User: The target is the DUF7684 domain-containing protein from unclassified Massilia.

Target sequence: MPETPPPALIDVPTRVIVIVDAQVTPAWQTLVSQWLVRAGCLYMLAWGTDCSSWDNSVDWANIARFGGKAIPDDGFVVTTWHLDKPLEEVFWYAKNLAVHPAVRLERTILLEISAHSRRDELLQAYAST

Starting binder: MKVSLEFIADGDDLEFKVDDKWYSKASDEDINEFVKRVNEIAAANGGPKPFENQPPIRRIDVQ

Predicted starting complex, target first:
Amino acid sequence: MPETPPPALIDVPTRVIVIVDAQVTPAWQTLVSQWLVRAGCLYMLAWGTDCSSWDNSVDWANIARFGGKAIPDDGFVVTTWHLDKPLEEVFWYAKNLAVHPAVRLERTILLEISAHSRRDELLQAYAST
Amino acid sequence: MKVSLEFIADGDDLEFKVDDKWYSKASDEDINEFVKRVNEIAAANGGPKPFENQPPIRRIDVQ
Repeated sequence: MPETPPPALIDVPTRVIVIVDAQVTPAWQTLVSQWLVRAGCLYMLAWGTDCSSWDNSVDWANIARFGGKAIPDDGFVVTTWHLDKPLEEVFWYAKNLAVHPAVRLERTILLEISAHSRRDELLQAYAST
Repeated sequence: MKVSLEFIADGDDLEFKVDDKWYSKASDEDINEFVKRVNEIAAANGGPKPFENQPPIRRIDVQ
């Protein structure tokens, strides 16, 4: 069975939780979404400011990566957005329900988009979920 | 004076082009440094910084 993932821009299939506490421009959002898709993101959970726009942006980046052709099952990015929910519920979803239909996701990262770091708070919240 | 920006995939890398000159590569740099470099190159070519005042991105490894 060919188990070779597509050439990843990074090293392993990754689940990414995008945590947004900032307004951003569409052009920057597009760049970041394109980077995510090429960096090995196969599952993206968006929470925070305009989180549904992040879902749309990553979906378009996924389509663009494959030039408008069919997206292979092992290159398909699953996206969700989580409006009006506590962040801890998103972490629980990521740990328990965010399963990719074709690829085992080996890594989970948080991607904090904010002027100010809340790294320790986020790490503690994730660990306690 | 016109500055055009284009981002395309070429193999494993996200590359960008300013006025027909290719620059590389998001994969060799932190995304924040890549954004900074794009801004600087656009400005050096007489254009506006396309990503001025955008927030930093921080990666936090949890698993």

All structures and binding effects here are computed predictions, not measurements. In the first step, does I to K at position 31 of the binder help or hurt?

Reply: It is predicted to hurt. I31, in the binder's first helix, rests against target W35, whereas K31 finds no lasting partner. The binder shifts, and its F7 leaves target L31. A branched hydrocarbon probably suits the tryptophan ring better than a flexible, charged chain. The starting design remains the reference.

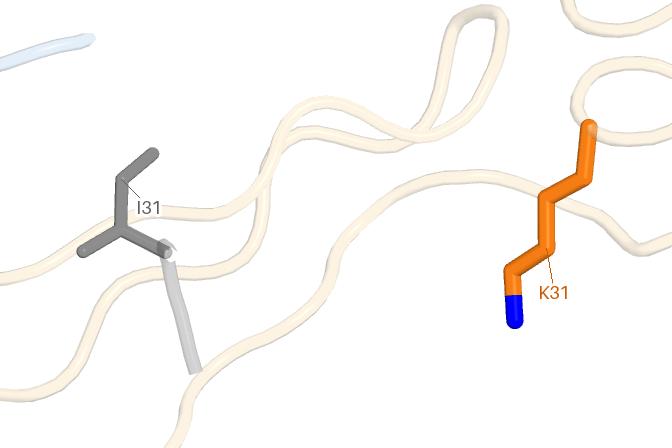
I to K at position 31, with the old side chain gray, the new one orange, and no target residue (blue in the close-ups) near enough to draw. Here and below, any dashes link polar atoms that lie close in one sampled model; some don't hold up in repeat predictions, and the text doesn't count them.

User: Could F to L at position 51 boost the binder's predicted affinity?

Reply: No, it is predicted to reduce binding. From a binder loop, F51 covers target A27, W28 and L31. L51 keeps no stable hold there, and as the binder moves, its I31 and V35 lose target W35 and W28, respectively. Leucine is still hydrophobic, so the patch may need the breadth of a ring. The reference stands.

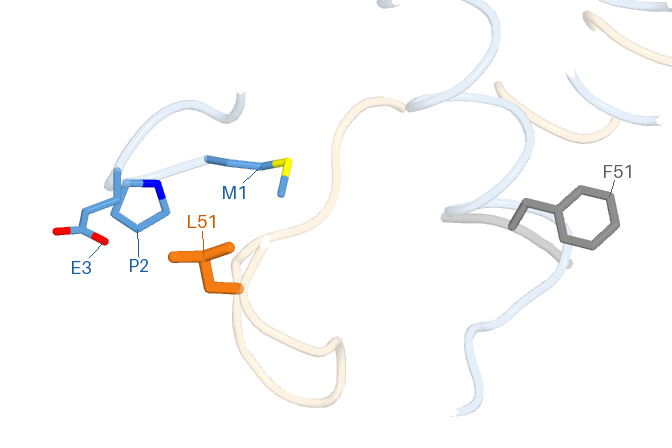
F to L at position 51, with the old binder overlaid on the new pose near target M1, P2 and E3.

User: How would I to R at position 60 change engagement with the target?

Reply: It greatly weakens predicted engagement, leaving no reliable binding pose. Binder I60 lies in a strand, pairing its backbone with target L110 while its side chain nestles among target L110, R119, L122 and L123. Arginine would bring a long, positive group among leucines and beside another arginine, a plausible cause of the loss. I60 stays.

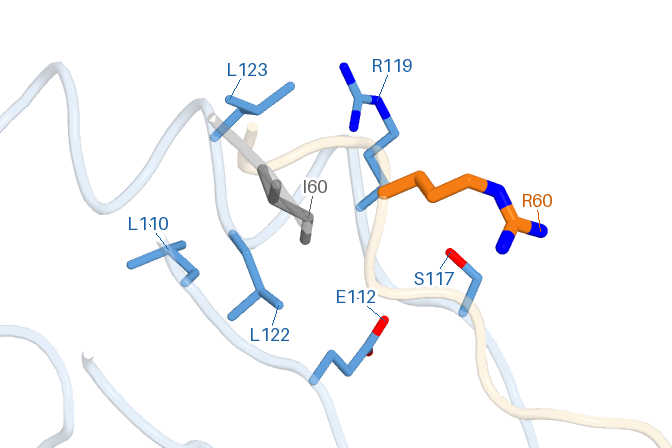
I to R at position 60, overlaid on the reference pose near target L110, R119, L122 and L123.

User: Can a variant with F to L at position 51, I to L at position 57 and D to K at position 61 out-bind the reference?

Reply: No, it is predicted to fall far short, and its placement is uncertain. In the reference, binder I57 fits against target W28, V32 and L111, while D61, in the same strand, only grazes the target. L51 is already unfavorable alone. Reshaping position 57 or reversing the charge at 61 may add to that, but their effects cannot be separated. None is kept.

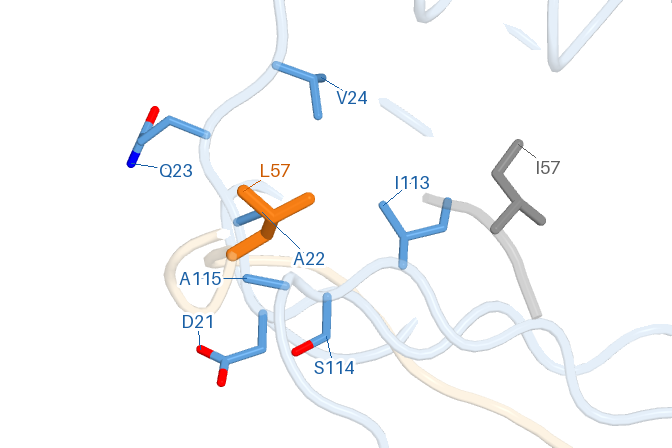
I to L at position 57, overlaid on the reference pose near target A22, V24 and I113.

User: Does F to I at position 51, with P to Y at position 56, help or hurt?

Reply: It hurts badly in the prediction. The binder shifts, and I51 trades target A27, W28 and L31 for A115 and H116. In the same binder loop, Y56 retains proline's contact with target S114, adds a backbone hydrogen bond to it, and reaches target A22 and I113. Binder V35 and P55 both lose target W28, which may outweigh those gains. The reference is unchanged.

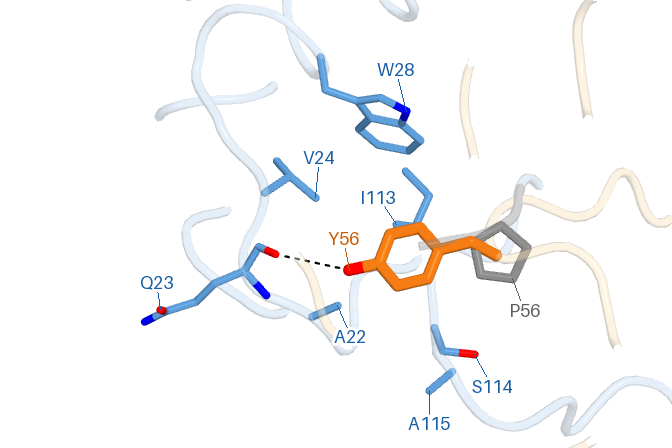
P to Y at position 56, beside target A22, I113 and S114.

User: Could Q to W at position 54, with Q to Y at position 63, boost modelled affinity?

Reply: No, the pair is expected to reduce binding sharply. Binder loop residue Q54 touches target T25 and W28 and hydrogen-bonds to the T25 backbone; W54 retains only W28. At the binder's tail, Q63 pairs its backbone with target T108, while Y63 merely brushes target Y126. The bulky rings seem to cost hydrogen bonds for little extra packing, though either could be responsible. Both are dropped.

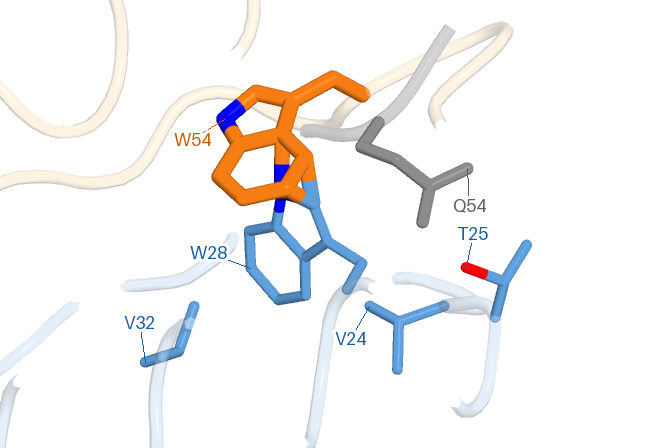
Q to W at position 54, beside target V24, T25, W28 and V32.

User: How would V to F at position 35, with Q to N at position 63, change engagement?

Reply: It strengthens predicted engagement. From the binder's helix, V35 reaches only target W28, while the larger F35 also meets target L31 and V32. N63 replaces the backbone pairing at target T108 with hydrogen bonds to the backbones of target E106 and T108, and leans on R107 and T108. Fuller hydrophobic coverage or a better anchored tail could explain the gain. This variant becomes the reference.

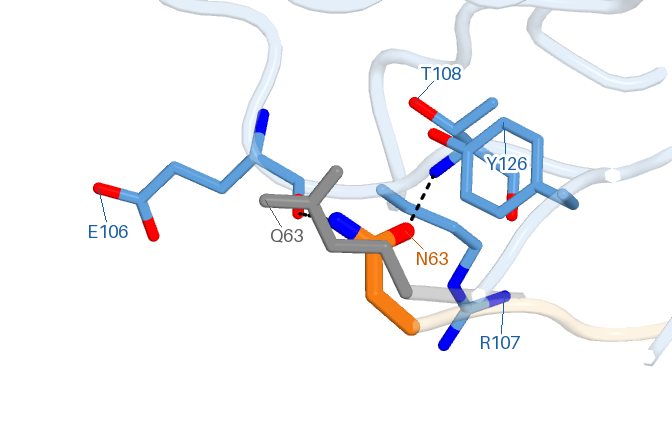
Q to N at position 63, beside target E106, R107 and T108.

User: Can a variant with F to E at position 7 and F to I at position 51 out-bind the reference?

Reply: No, it falls far short in the prediction, which yields no trustworthy pose. F7, in the binder's first strand, lies against target W35 and R38 in this reference, and F51 covers target A27, W28 and L31. Glutamate could in principle pair with the arginine, but removing both rings probably sacrifices too much nonpolar surface. Both phenylalanines stay.

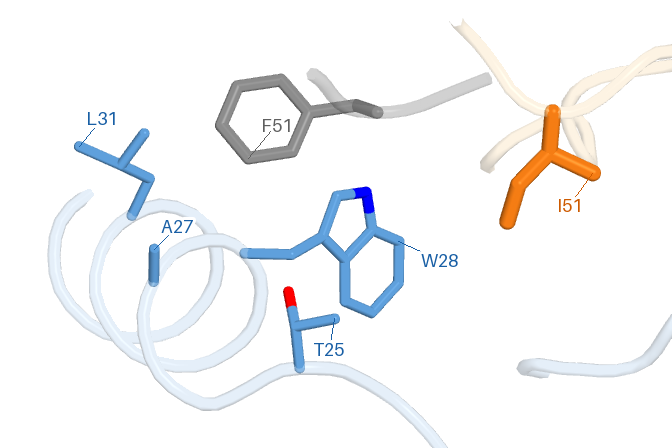
F to I at position 51, overlaid on the reference pose near target A27, W28 and L31.

User: Do P to R at position 55, R to K at position 58 and I to V at position 60 together help or hurt?

Reply: They are predicted to hurt severely, with no dependable pose. Binder P55 tucks against target A22, V24, W28, I113 and S114. Binder R58 forms a salt bridge with target E112 and hydrogen-bonds to the backbones of target S114 and A115. Arginine at 55 lacks proline's compact rigidity, lysine offers fewer hydrogen-bonding groups, and valine would fill less of the leucine-lined site at 60. Any of these could matter, and none is kept.

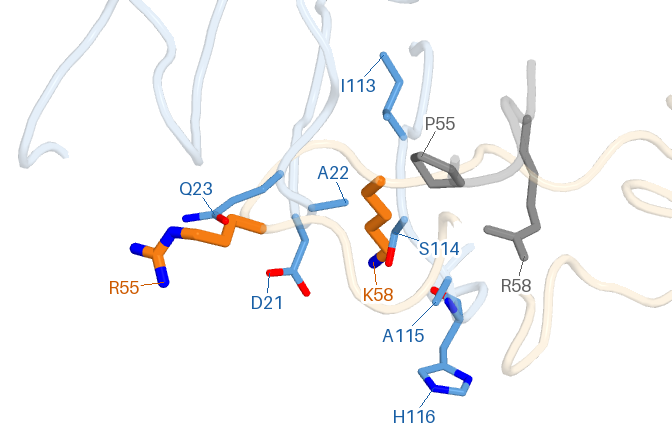
P to R at position 55 and R to K at position 58, overlaid on the reference pose near target A22, I113, S114 and A115.

User: Could E to K at position 15 boost computed affinity?

Reply: No, it is predicted to reduce binding a great deal. Neither residue, in the binder's second strand, makes a lasting target contact. Yet the pose moves, separating binder I31 from target W35 and binder F35 from target V32. The charge reversal may act indirectly, but the contacts do not show how. E15 stays.

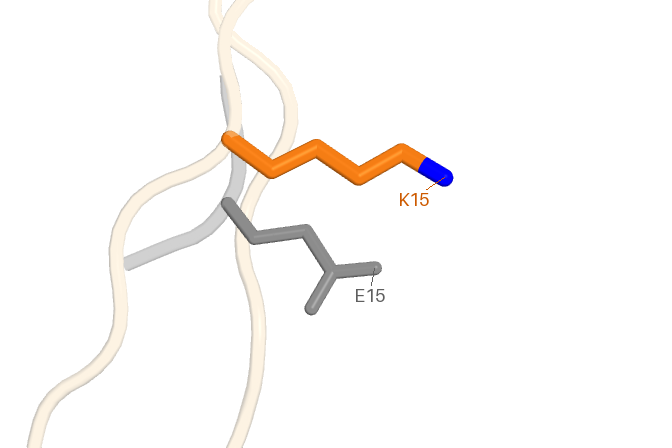
E to K at position 15, with no target residue near enough to draw.

User: How would F to Y at position 51, R to S at position 59 and V to Q at position 62 change engagement?

Reply: They greatly weaken predicted engagement, and no convincing pose emerges. Binder V62 pairs its backbone with target T108 and sits against target L110 and Y126. Binder R59 touches target I109 but lies near the like-charged target R107. Serine would remove that repulsion, yet any relief seems outweighed, perhaps by lost packing or by the polar groups entering hydrophobic sites at 51 and 62. The reference holds.

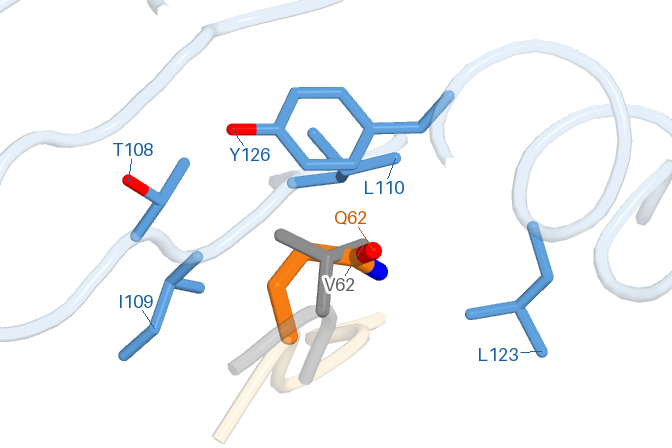
V to Q at position 62, beside target T108, L110 and Y126.

User: Can the variant with S to A at position 27 out-bind the reference?

Reply: Yes, it is predicted to. This binder loop position has no consistent target contact with either residue. Elsewhere, binder L14 gains target Q34, binder K25 gains target W35, and binder P56 gains target A115. Alanine may alter how the loop settles, though no direct contact explains the benefit. This is the new reference.

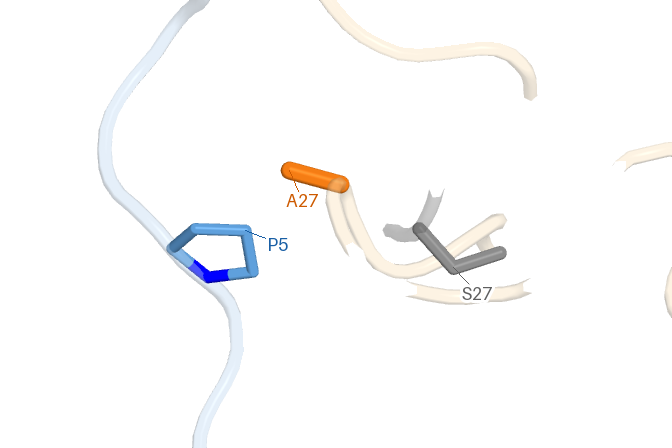
S to A at position 27, with the old binder overlaid on the new pose near target P5.

User: Does D to E at position 28 help or hurt?

Reply: The prediction is that it hurts. Neither acid holds on to the target from this binder loop. However, binder L14 loses target Q34 and W35, and binder K25 also loses W35. The charge is unchanged, so the shorter aspartate may better support the local shape. D28 is retained.

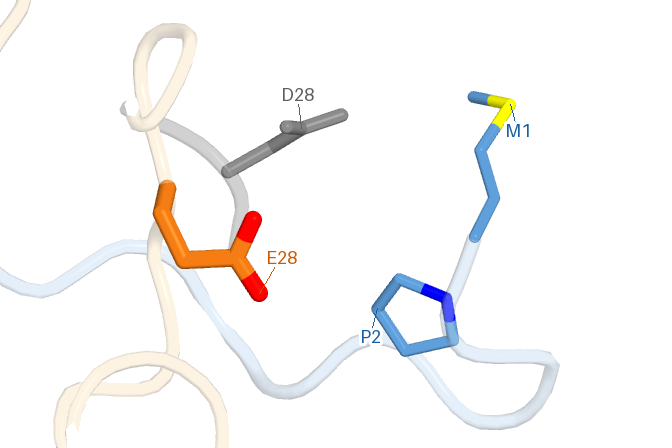
D to E at position 28, near target M1 and P2.

User: Could F to Y at position 7, D to N at position 12 and F to L at position 51 boost predicted affinity?

Reply: No, together they are expected to reduce binding. Binder F7, now on target L31, gives way to a tyrosine that meets target Q34 and R38 and hydrogen-bonds to the target A64 backbone. Neutral N12 loses the salt bridge that binder loop residue D12 makes with target R65. L51 keeps target W28 and L31 but misses A27. The lost charge pair and smaller side chain may outweigh the new bond. The reference stays.

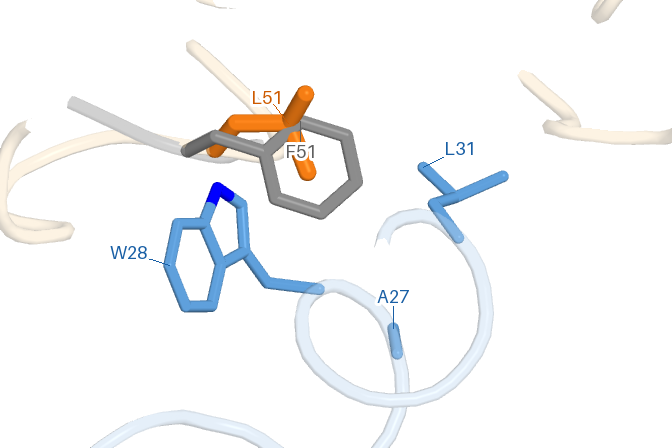
F to L at position 51, beside target A27, W28 and L31.

User: How would F to G at position 35 change engagement?

Reply: It leaves predicted engagement about the same. Binder F35 covers target W28, L31 and V32, whereas glycine hardly reaches W28 and L31. New contacts may compensate: binder F7 meets target T30 and Q34, and the binder D13 backbone bonds to target R38. The ring thus looks dispensable here, which cautions against crediting it alone for the earlier gain. With no improvement, the reference keeps F35.

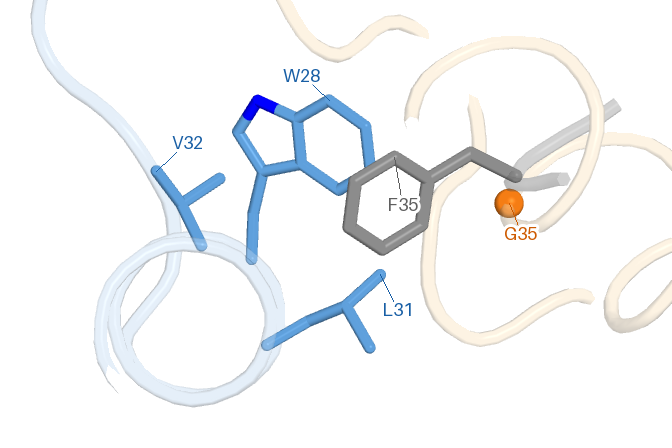
F to G at position 35, beside target W28, L31 and V32.

User: Can a variant with D to E at position 10, A to S at position 26 and A to V at position 42 out-bind the reference?

Reply: Yes, it can, according to the prediction. Binder loop residue D10 only skims target R38, while the longer E10 rests on target G67. The backbones of binder I8 and D13 gain hydrogen bonds to target R38, and binder G11 pairs with the target R65 backbone. Positions 26, in a loop, and 42, in the helix, have no steady target contact before or after. A better seated loop around position 10 may explain the gain, but no replacement is isolated. All three carry forward.

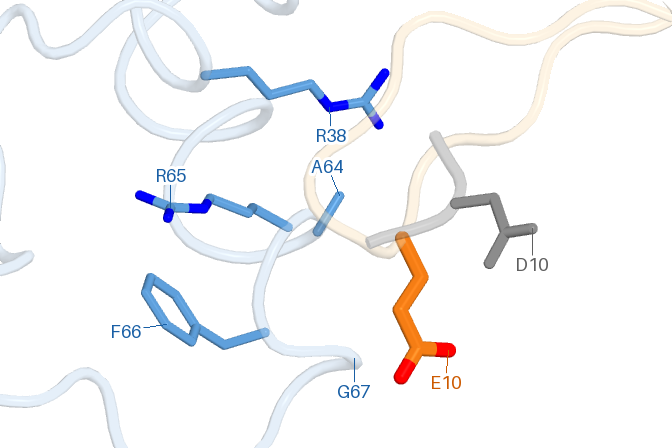
D to E at position 10, with the old binder overlaid on the new pose near target R38, R65 and G67.

User: Which design is best overall, and what does this target want?

Reply: The latest reference is best, with a confidently modelled interface and far better predicted binding than the start. It carries binder E10, S26, A27, F35, V42 and N63.

Final binder: MKVSLEFIAEGDDLEFKVDDKWYSKSADEDINEFFKRVNEIVAANGGPKPFENQPPIRRIDVN

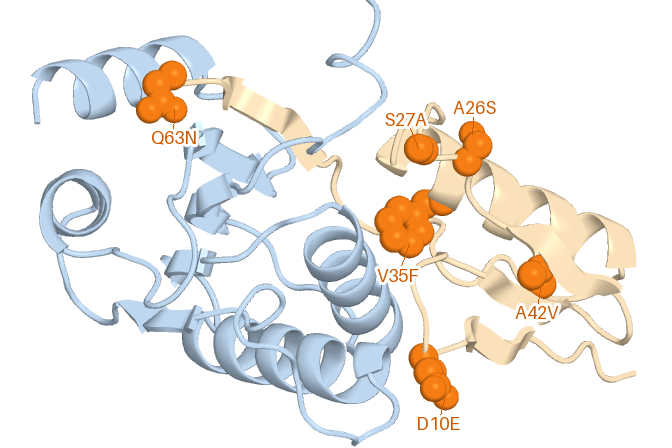
The final complex, with the target pale blue, the binder pale orange and the side chains that differ from the start as orange spheres.

The predictions favor a binder strand paired with target T108, L110 and E112. Along it, they favor hydrophobic I57, I60 and V62, with R58 bridging to target E112 and a small polar N63 at the tail. Against the target helix bearing W28, L31 and W35, they favor aromatic F51 and F7, nonpolar I31, hydrogen-bonding Q54 and compact P55, while position 35 tolerates even glycine. The binder's first loop adds backbone bonds to target R38 and an acidic D12 for target R65. Many of these preferences rest on grouped replacements and are tentative.

Single replacements argue most clearly against positive charge at binder positions 31 and 60 and against leucine in place of the ring at 51. Positions without direct contacts also need care, since the predictions favor A over S at 27, D over E at 28, and E over K at 15.